The target was a Mutator family transposase from Hyphomicrobiales.

Target sequence: MDKDVAIAILSLAKSTDDIIGKLYTEIERIVDKNLKAQFDKAVGDLMGTIARDLIFPIEKFYPDLTIDDQPNQARP

Starting nanobody, numbered sequentially along the chain: EVQLVESGGGLVRAGGSLRLSCAASLRDYNLEYLTVGWFRQDPGKEREFVAAIVVRHGYTSYPDSVKGRFTISKDNARNAVYLQMNNLKPEDTAVYYCAVGNYISSDPDDYDYWGQGTQVTVSS

Folding the sequences together gives this model.
Amino acid sequence: MDKDVAIAILSLAKSTDDIIGKLYTEIERIVDKNLKAQFDKAVGDLMGTIARDLIFPIEKFYPDLTIDDQPNQARP
Amino acid sequence: EVQLVESGGGLVRAGGSLRLSCAASLRDYNLEYLTVGWFRQDPGKEREFVAAIVVRHGYTSYPDSVKGRFTISKDNARNAVYLQMNNLKPEDTAVYYCAVGNYISSDPDDYDYWGQGTQVTVSS
């Protein structure tokens, strides 16, 4: 996997954080305990898939991408 | 395999406080990408859900029995999760276990890896 592709996928995977956070905010408002548990599972599985199947493999292949990135002006 | 280590248990009087820790080696797993739950168990009984956190987002859940008294939090620098227990009652006496899984659940079977447990005893 080319490093440019790895950086792009990692950036997109991390960009889901805002959406997932908003989902949890709304799920917290669900009063029906069984339905809330169902949605907690759905969002947790989504986040787990993103982390385990996209983020972890890239960070394992390119460990330097798990730290604060190089200066923004870094070239390929 | 994830190796989870609980600490911070002990003997405390009713009304007191304890802070439990659940830590994992970063070599094994980064807890930031996981859900950490706390459960407690009396001998011969089933494990009871106490608290959980989706570590990356700080999303937490508690049963009514501990809500307002217990707070789960994270420390990403130490790859650890904490359970702050305030206003402890004798009925909080149990072995406390941390566990990791993908999502918040009150069902112990939904968690993949468990620590060895730490004893909490609350005396009158």

Every structure here was predicted, and every verdict on binding was computed from those structures rather than measured.

## Candidate 1: Y103Q

Y103Q, in the binder's CDR3, was predicted to destabilize the complex severely. The tyrosine had rested against target residues K41, G44 and D45, but with glutamine the nanobody could not be placed reliably. The broad ring probably supplied a surface that a flexible amide could not replace. The starting design remained the template.

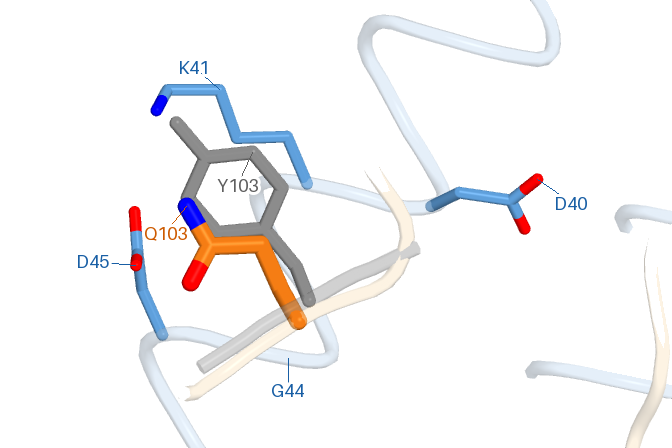
Y103Q beside target D40, K41, G44 and D45, with the old side chain gray, the new one orange and target residues blue. Throughout, dashed lines are the polar contacts of just the one model drawn; a bond that most other predictions lack is treated as absent in the text.

## Candidate 2: Y33K

In terms of predicted binding, Y33K in CDR1 was a large step backward. Y33 had covered a hydrophobic patch formed by target A51, I55 and F56, and the lysine variant found no convincing docking position. Bringing a charge onto that patch was probably costly, and the change was dropped.

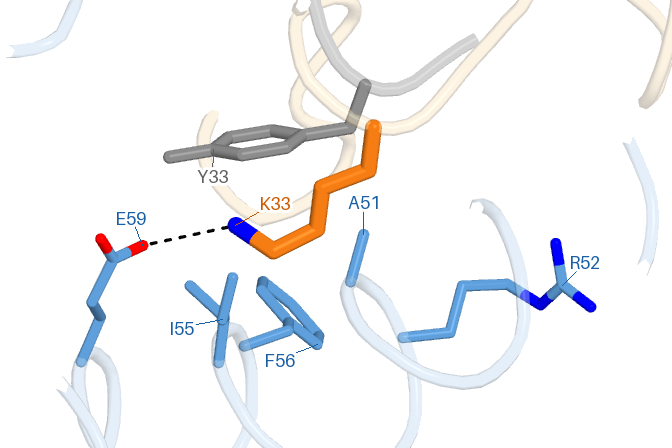
Y33K near target A51, R52, I55, F56 and E59.

## Candidate 3: N102P

N102P, in CDR3, gave what was expected to be a better binder. The asparagine's hydrogen bond to target R52 disappeared, and proline only grazed target G44 and D45, so the contacts did not explain the gain. Proline restricts the backbone and may have steadied the loop. This candidate became the template.

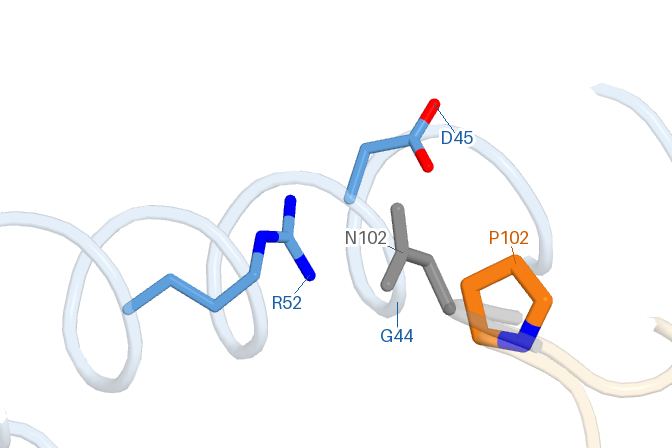
N102P with target G44, D45 and R52.

## Candidate 4: Y33G

The computed outcome of Y33G in CDR1 was a more stable complex. The ring's contacts with target A51, I55 and F56 gave way to a backbone hydrogen bond with target R52. The nanobody shifted, bringing its N30 against target F56 and its R56 against target M47, while binder V54 left M47 and binder H57 left target G21.

Removing the side chain may have let the backbone approach R52. The change joined N102P in the template.

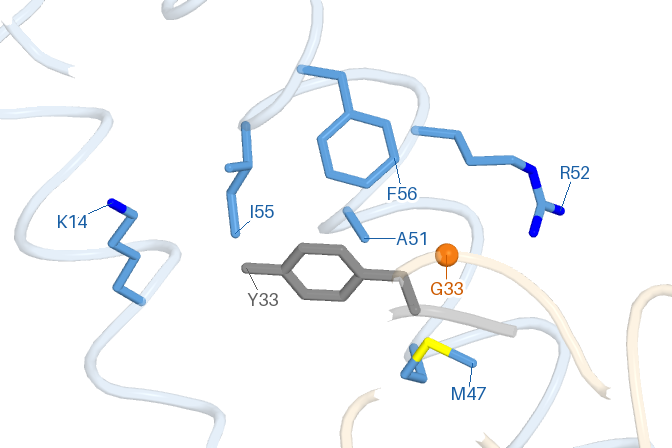
Y33G among target K14, M47, A51, R52, I55 and F56.

## Candidate 5: R56G

For modelled binding, R56G in CDR2 was a major setback. Arginine had formed a salt bridge with target D17 and lain against both D17 and M47. With glycine, the nanobody docked differently, and this position merely brushed target K14, A51 and I55. The charge pair had probably helped orient the binder, and the template kept R56.

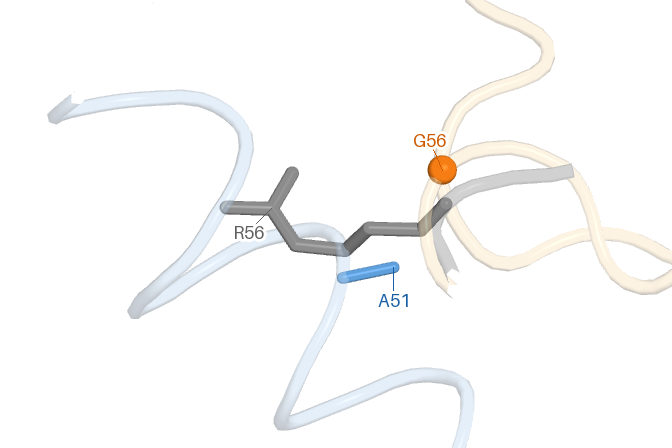
R56G near target A51, with the old binder laid onto the new pose.

## Candidate 6: L34Y

L34Y, in CDR1, was predicted to make a better binder. Leucine and tyrosine both leaned on target R52, while binder R56 lost its contact with target M47. No new partner accounted for the gain, although an aromatic ring may suit arginine's flat, charged group better than leucine does. The change was carried forward.

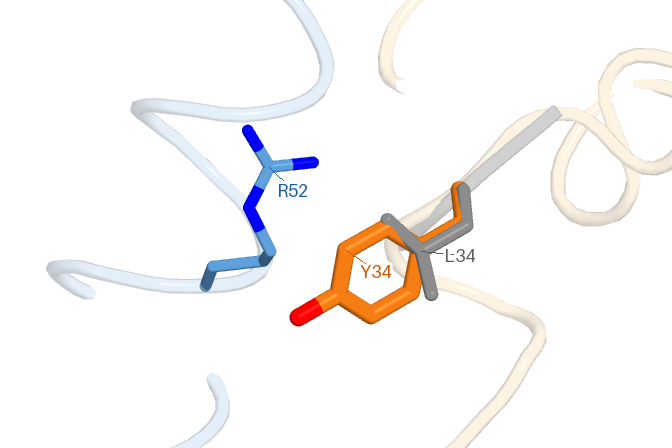
L34Y next to target R52.

## Candidate 7: Y103T

Y103T, in CDR3, greatly destabilized the modelled complex. Threonine kept the tyrosine's contact with target K41 and added G44, but neighbouring binder residue I104 came away from target D40. Together with the glutamine result, this suggested that smaller polar side chains could not stand in for the ring. Y103 stayed.

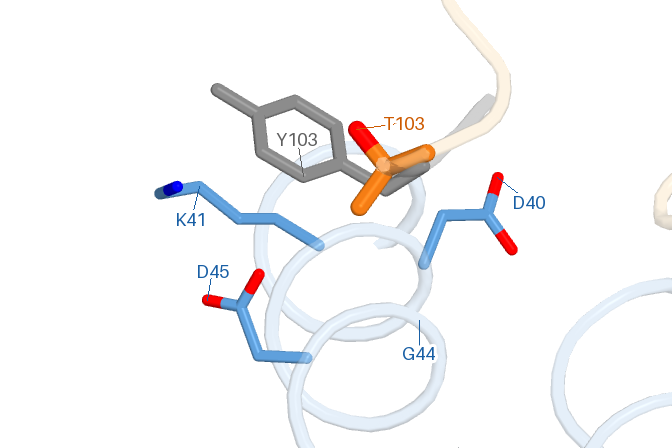
Y103T beside target D40, K41, G44 and D45.

## Candidate 8: E32N

In predicted binding, E32N in CDR1 was neither a gain nor a loss. Glutamate had only skimmed target M47, A51 and F56, and asparagine made similarly faint contact with target F56 and D69. Binder R56 regained target M47 to no evident benefit. Position 32 seemed to contribute little, and the template was unchanged.

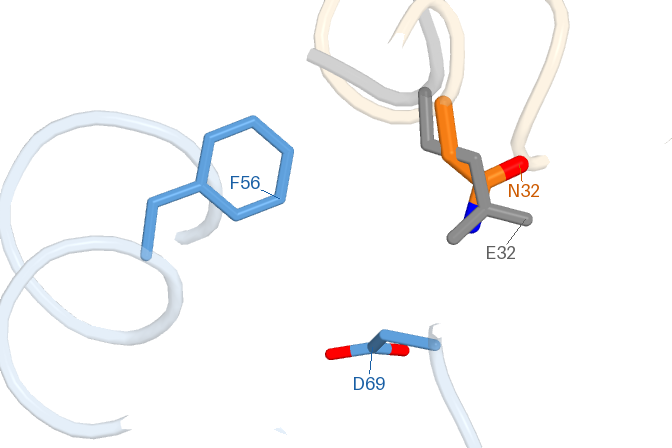
E32N near target F56 and D69.

## Candidate 9: V54A

V54A, in CDR2, was expected to bind less well. Alanine still touched target Y24, as valine had. Binder H57 gained a hydrogen bond to target D17 and contact with M47, while binder Y59 traded its hydrogen bond to target D40 for one to E28. These adjustments apparently did not make up for a smaller hydrophobic surface against Y24, so valine was retained.

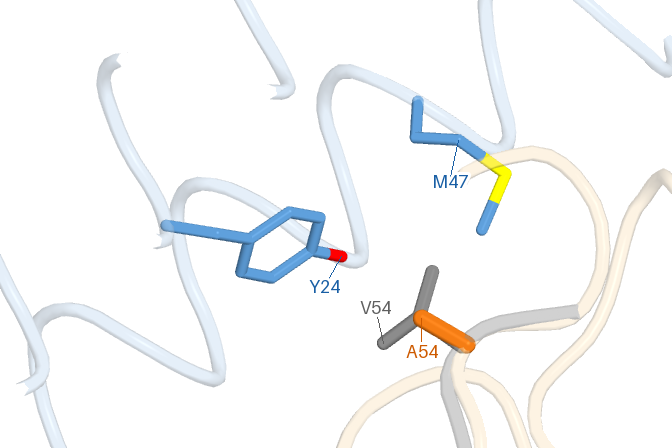
V54A with target Y24 and M47.

## Candidate 10: H57F

H57F, in CDR2, left the computed stability of the complex about the same. Phenylalanine preserved histidine's contacts with target D17, I20 and Y24 and added G21 and M47, while binder R56 lost its close packing against D17. Either ring seemed to fit, and touching more residues brought no clear advantage. The template kept histidine.

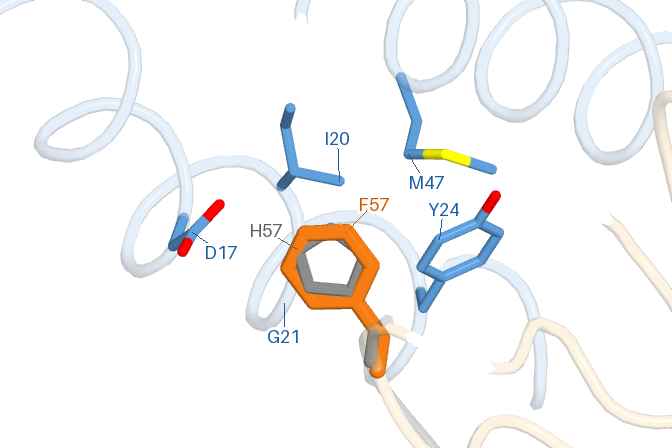
H57F among target D17, I20, G21, Y24 and M47.

## Candidate 11: R56W

In terms of predicted binding, R56W in CDR2 fell far behind the template. Arginine had lain against target D17 and formed a salt bridge with it, whereas tryptophan yielded no trustworthy arrangement of the complex. Neither tiny glycine nor bulky tryptophan had replaced it successfully, which pointed to a need for its charge and reach. R56 stayed.

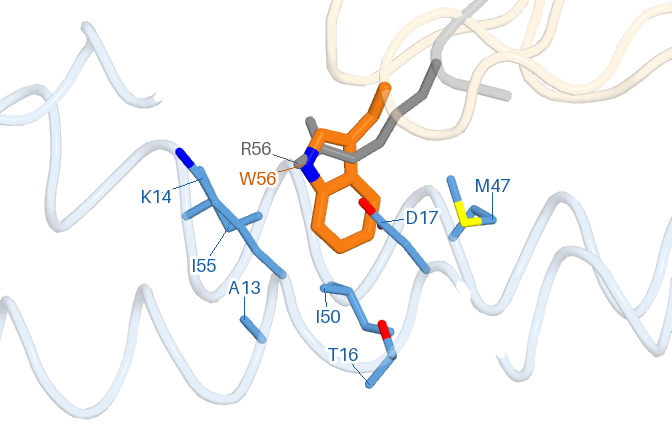
R56W with surrounding target residues, including K14, D17, M47 and I55.

## Candidate 12: N30R

The prediction for N30R, in CDR1, was a better binder. Arginine kept the asparagine's contact with target F56 and added a salt bridge to target E59. Nearby, binder D28 paired with target K60 and binder E32 settled against F56, although binder R56 lost its packing on target D17.

Arginine's long chain and charged tip plausibly suited an aromatic residue beside an acidic one. This candidate became the template.

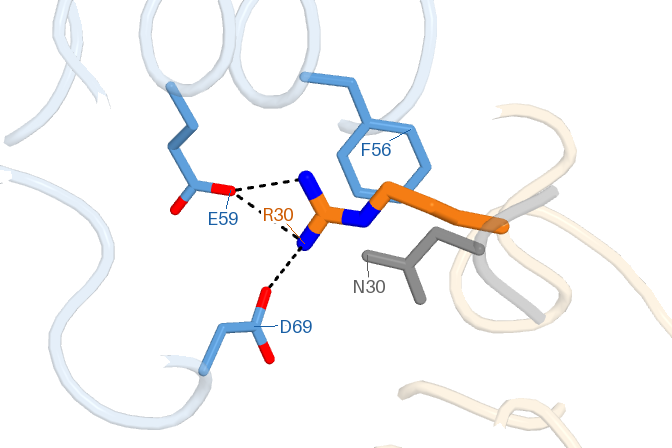
N30R near target F56, E59 and D69.

## Candidate 13: G33I

G33I, in CDR1, was predicted to destabilize the complex. Isoleucine retained the backbone hydrogen bond to target R52 and added packing against A51, R52 and F56, but binder E32 lost its hold on F56. The branched side chain may have disturbed the loop's fit despite making contacts of its own. Glycine was kept.

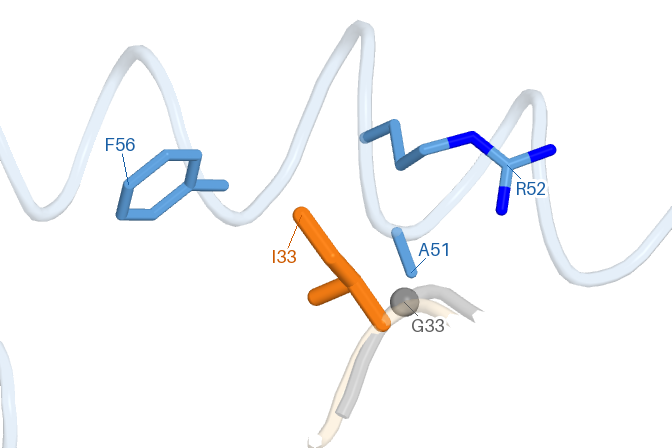
G33I beside target A51, R52 and F56.

## Candidate 14: Y59L

For modelled binding, Y59L in CDR2 was roughly level with the template. Leucine lay against target Y24 and E28 as tyrosine had, but gave up the hydrogen bonds to target K36 and D40. Those bonds seemed to add little, perhaps because water could satisfy the same groups. The change was not adopted.

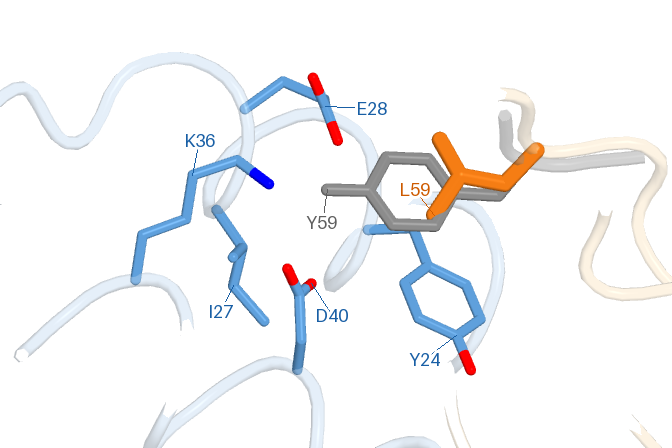
Y59L among target Y24, I27, E28, K36 and D40.

## Candidate 15: Y34W

Y34W, in CDR1, was predicted to be an essentially neutral change. Tryptophan rested on target R52 just as tyrosine had. This fitted the idea that an aromatic face was useful here and that a larger one offered nothing more. Y34 remained in the template.

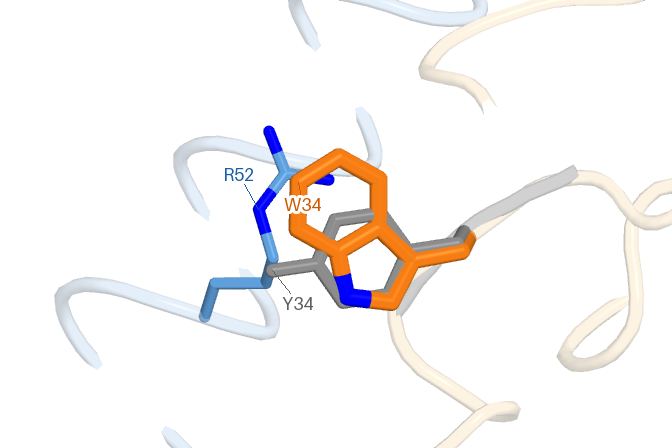
Y34W next to target R52.

## Candidate 16: R30V

The computed outcome of R30V in CDR1 was a less stable complex. Valine still touched target F56 but could not form the salt bridge to target E59. Binder E32 also left F56, while binder R56 regained packing on target D17. Asparagine, valine and arginine had all reached F56, so arginine's advantage probably lay in its charge and length. R30 was retained.

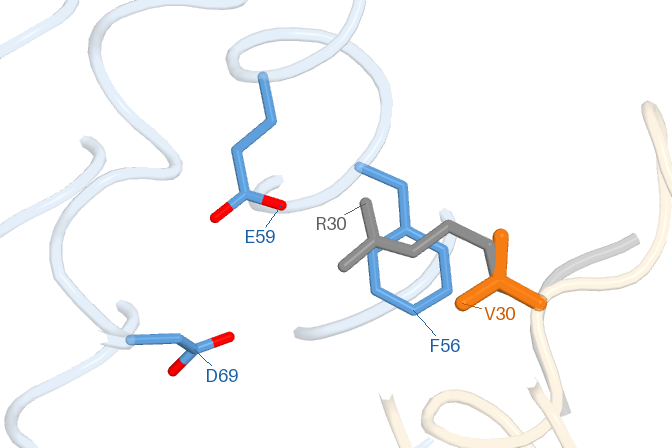
R30V near target F56, E59 and D69.

## What the predictions favored

The best design carried N30R, Y33G, L34Y and N102P, and was predicted to bind far better than the starting nanobody.

Final sequence: EVQLVESGGGLVRAGGSLRLSCAASLRDYRLEGYTVGWFRQDPGKEREFVAAIVVRHGYTSYPDSVKGRFTISKDNARNAVYLQMNNLKPEDTAVYYCAVGPYISSDPDDYDYWGQGTQVTVSS

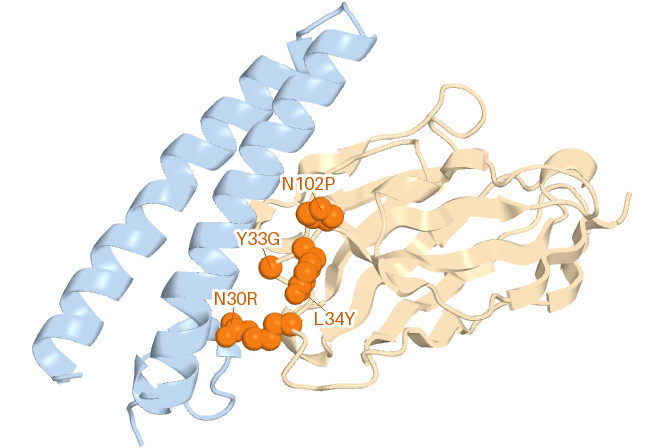
The whole final complex, with the target pale blue, the binder pale orange and side chains that differ from the start as orange spheres.

The predictions favored a binder that met the target's helices with all three CDRs. In CDR1, that meant arginine at 30 to reach target F56 and E59, accompanied by binder D28 opposite target K60. Target R52 was best served by glycine at binder position 33, whose backbone bonded to it, and by tyrosine or tryptophan at 34.

In CDR2, the models favored R56 paired with target D17, and valine over alanine at 54 against target Y24. Binder position 57 accepted histidine or phenylalanine, and 59 accepted tyrosine or leucine. In CDR3, they preferred proline at 102 and tyrosine at 103 against target K41, with binder I104 resting on target D40.

The changes to avoid most, by these predictions, were replacing R56 with an uncharged residue, exchanging Y103 for a smaller polar one and putting lysine at 33. Isoleucine at 33, alanine at 54 and valine at 30 carried lesser but clear costs.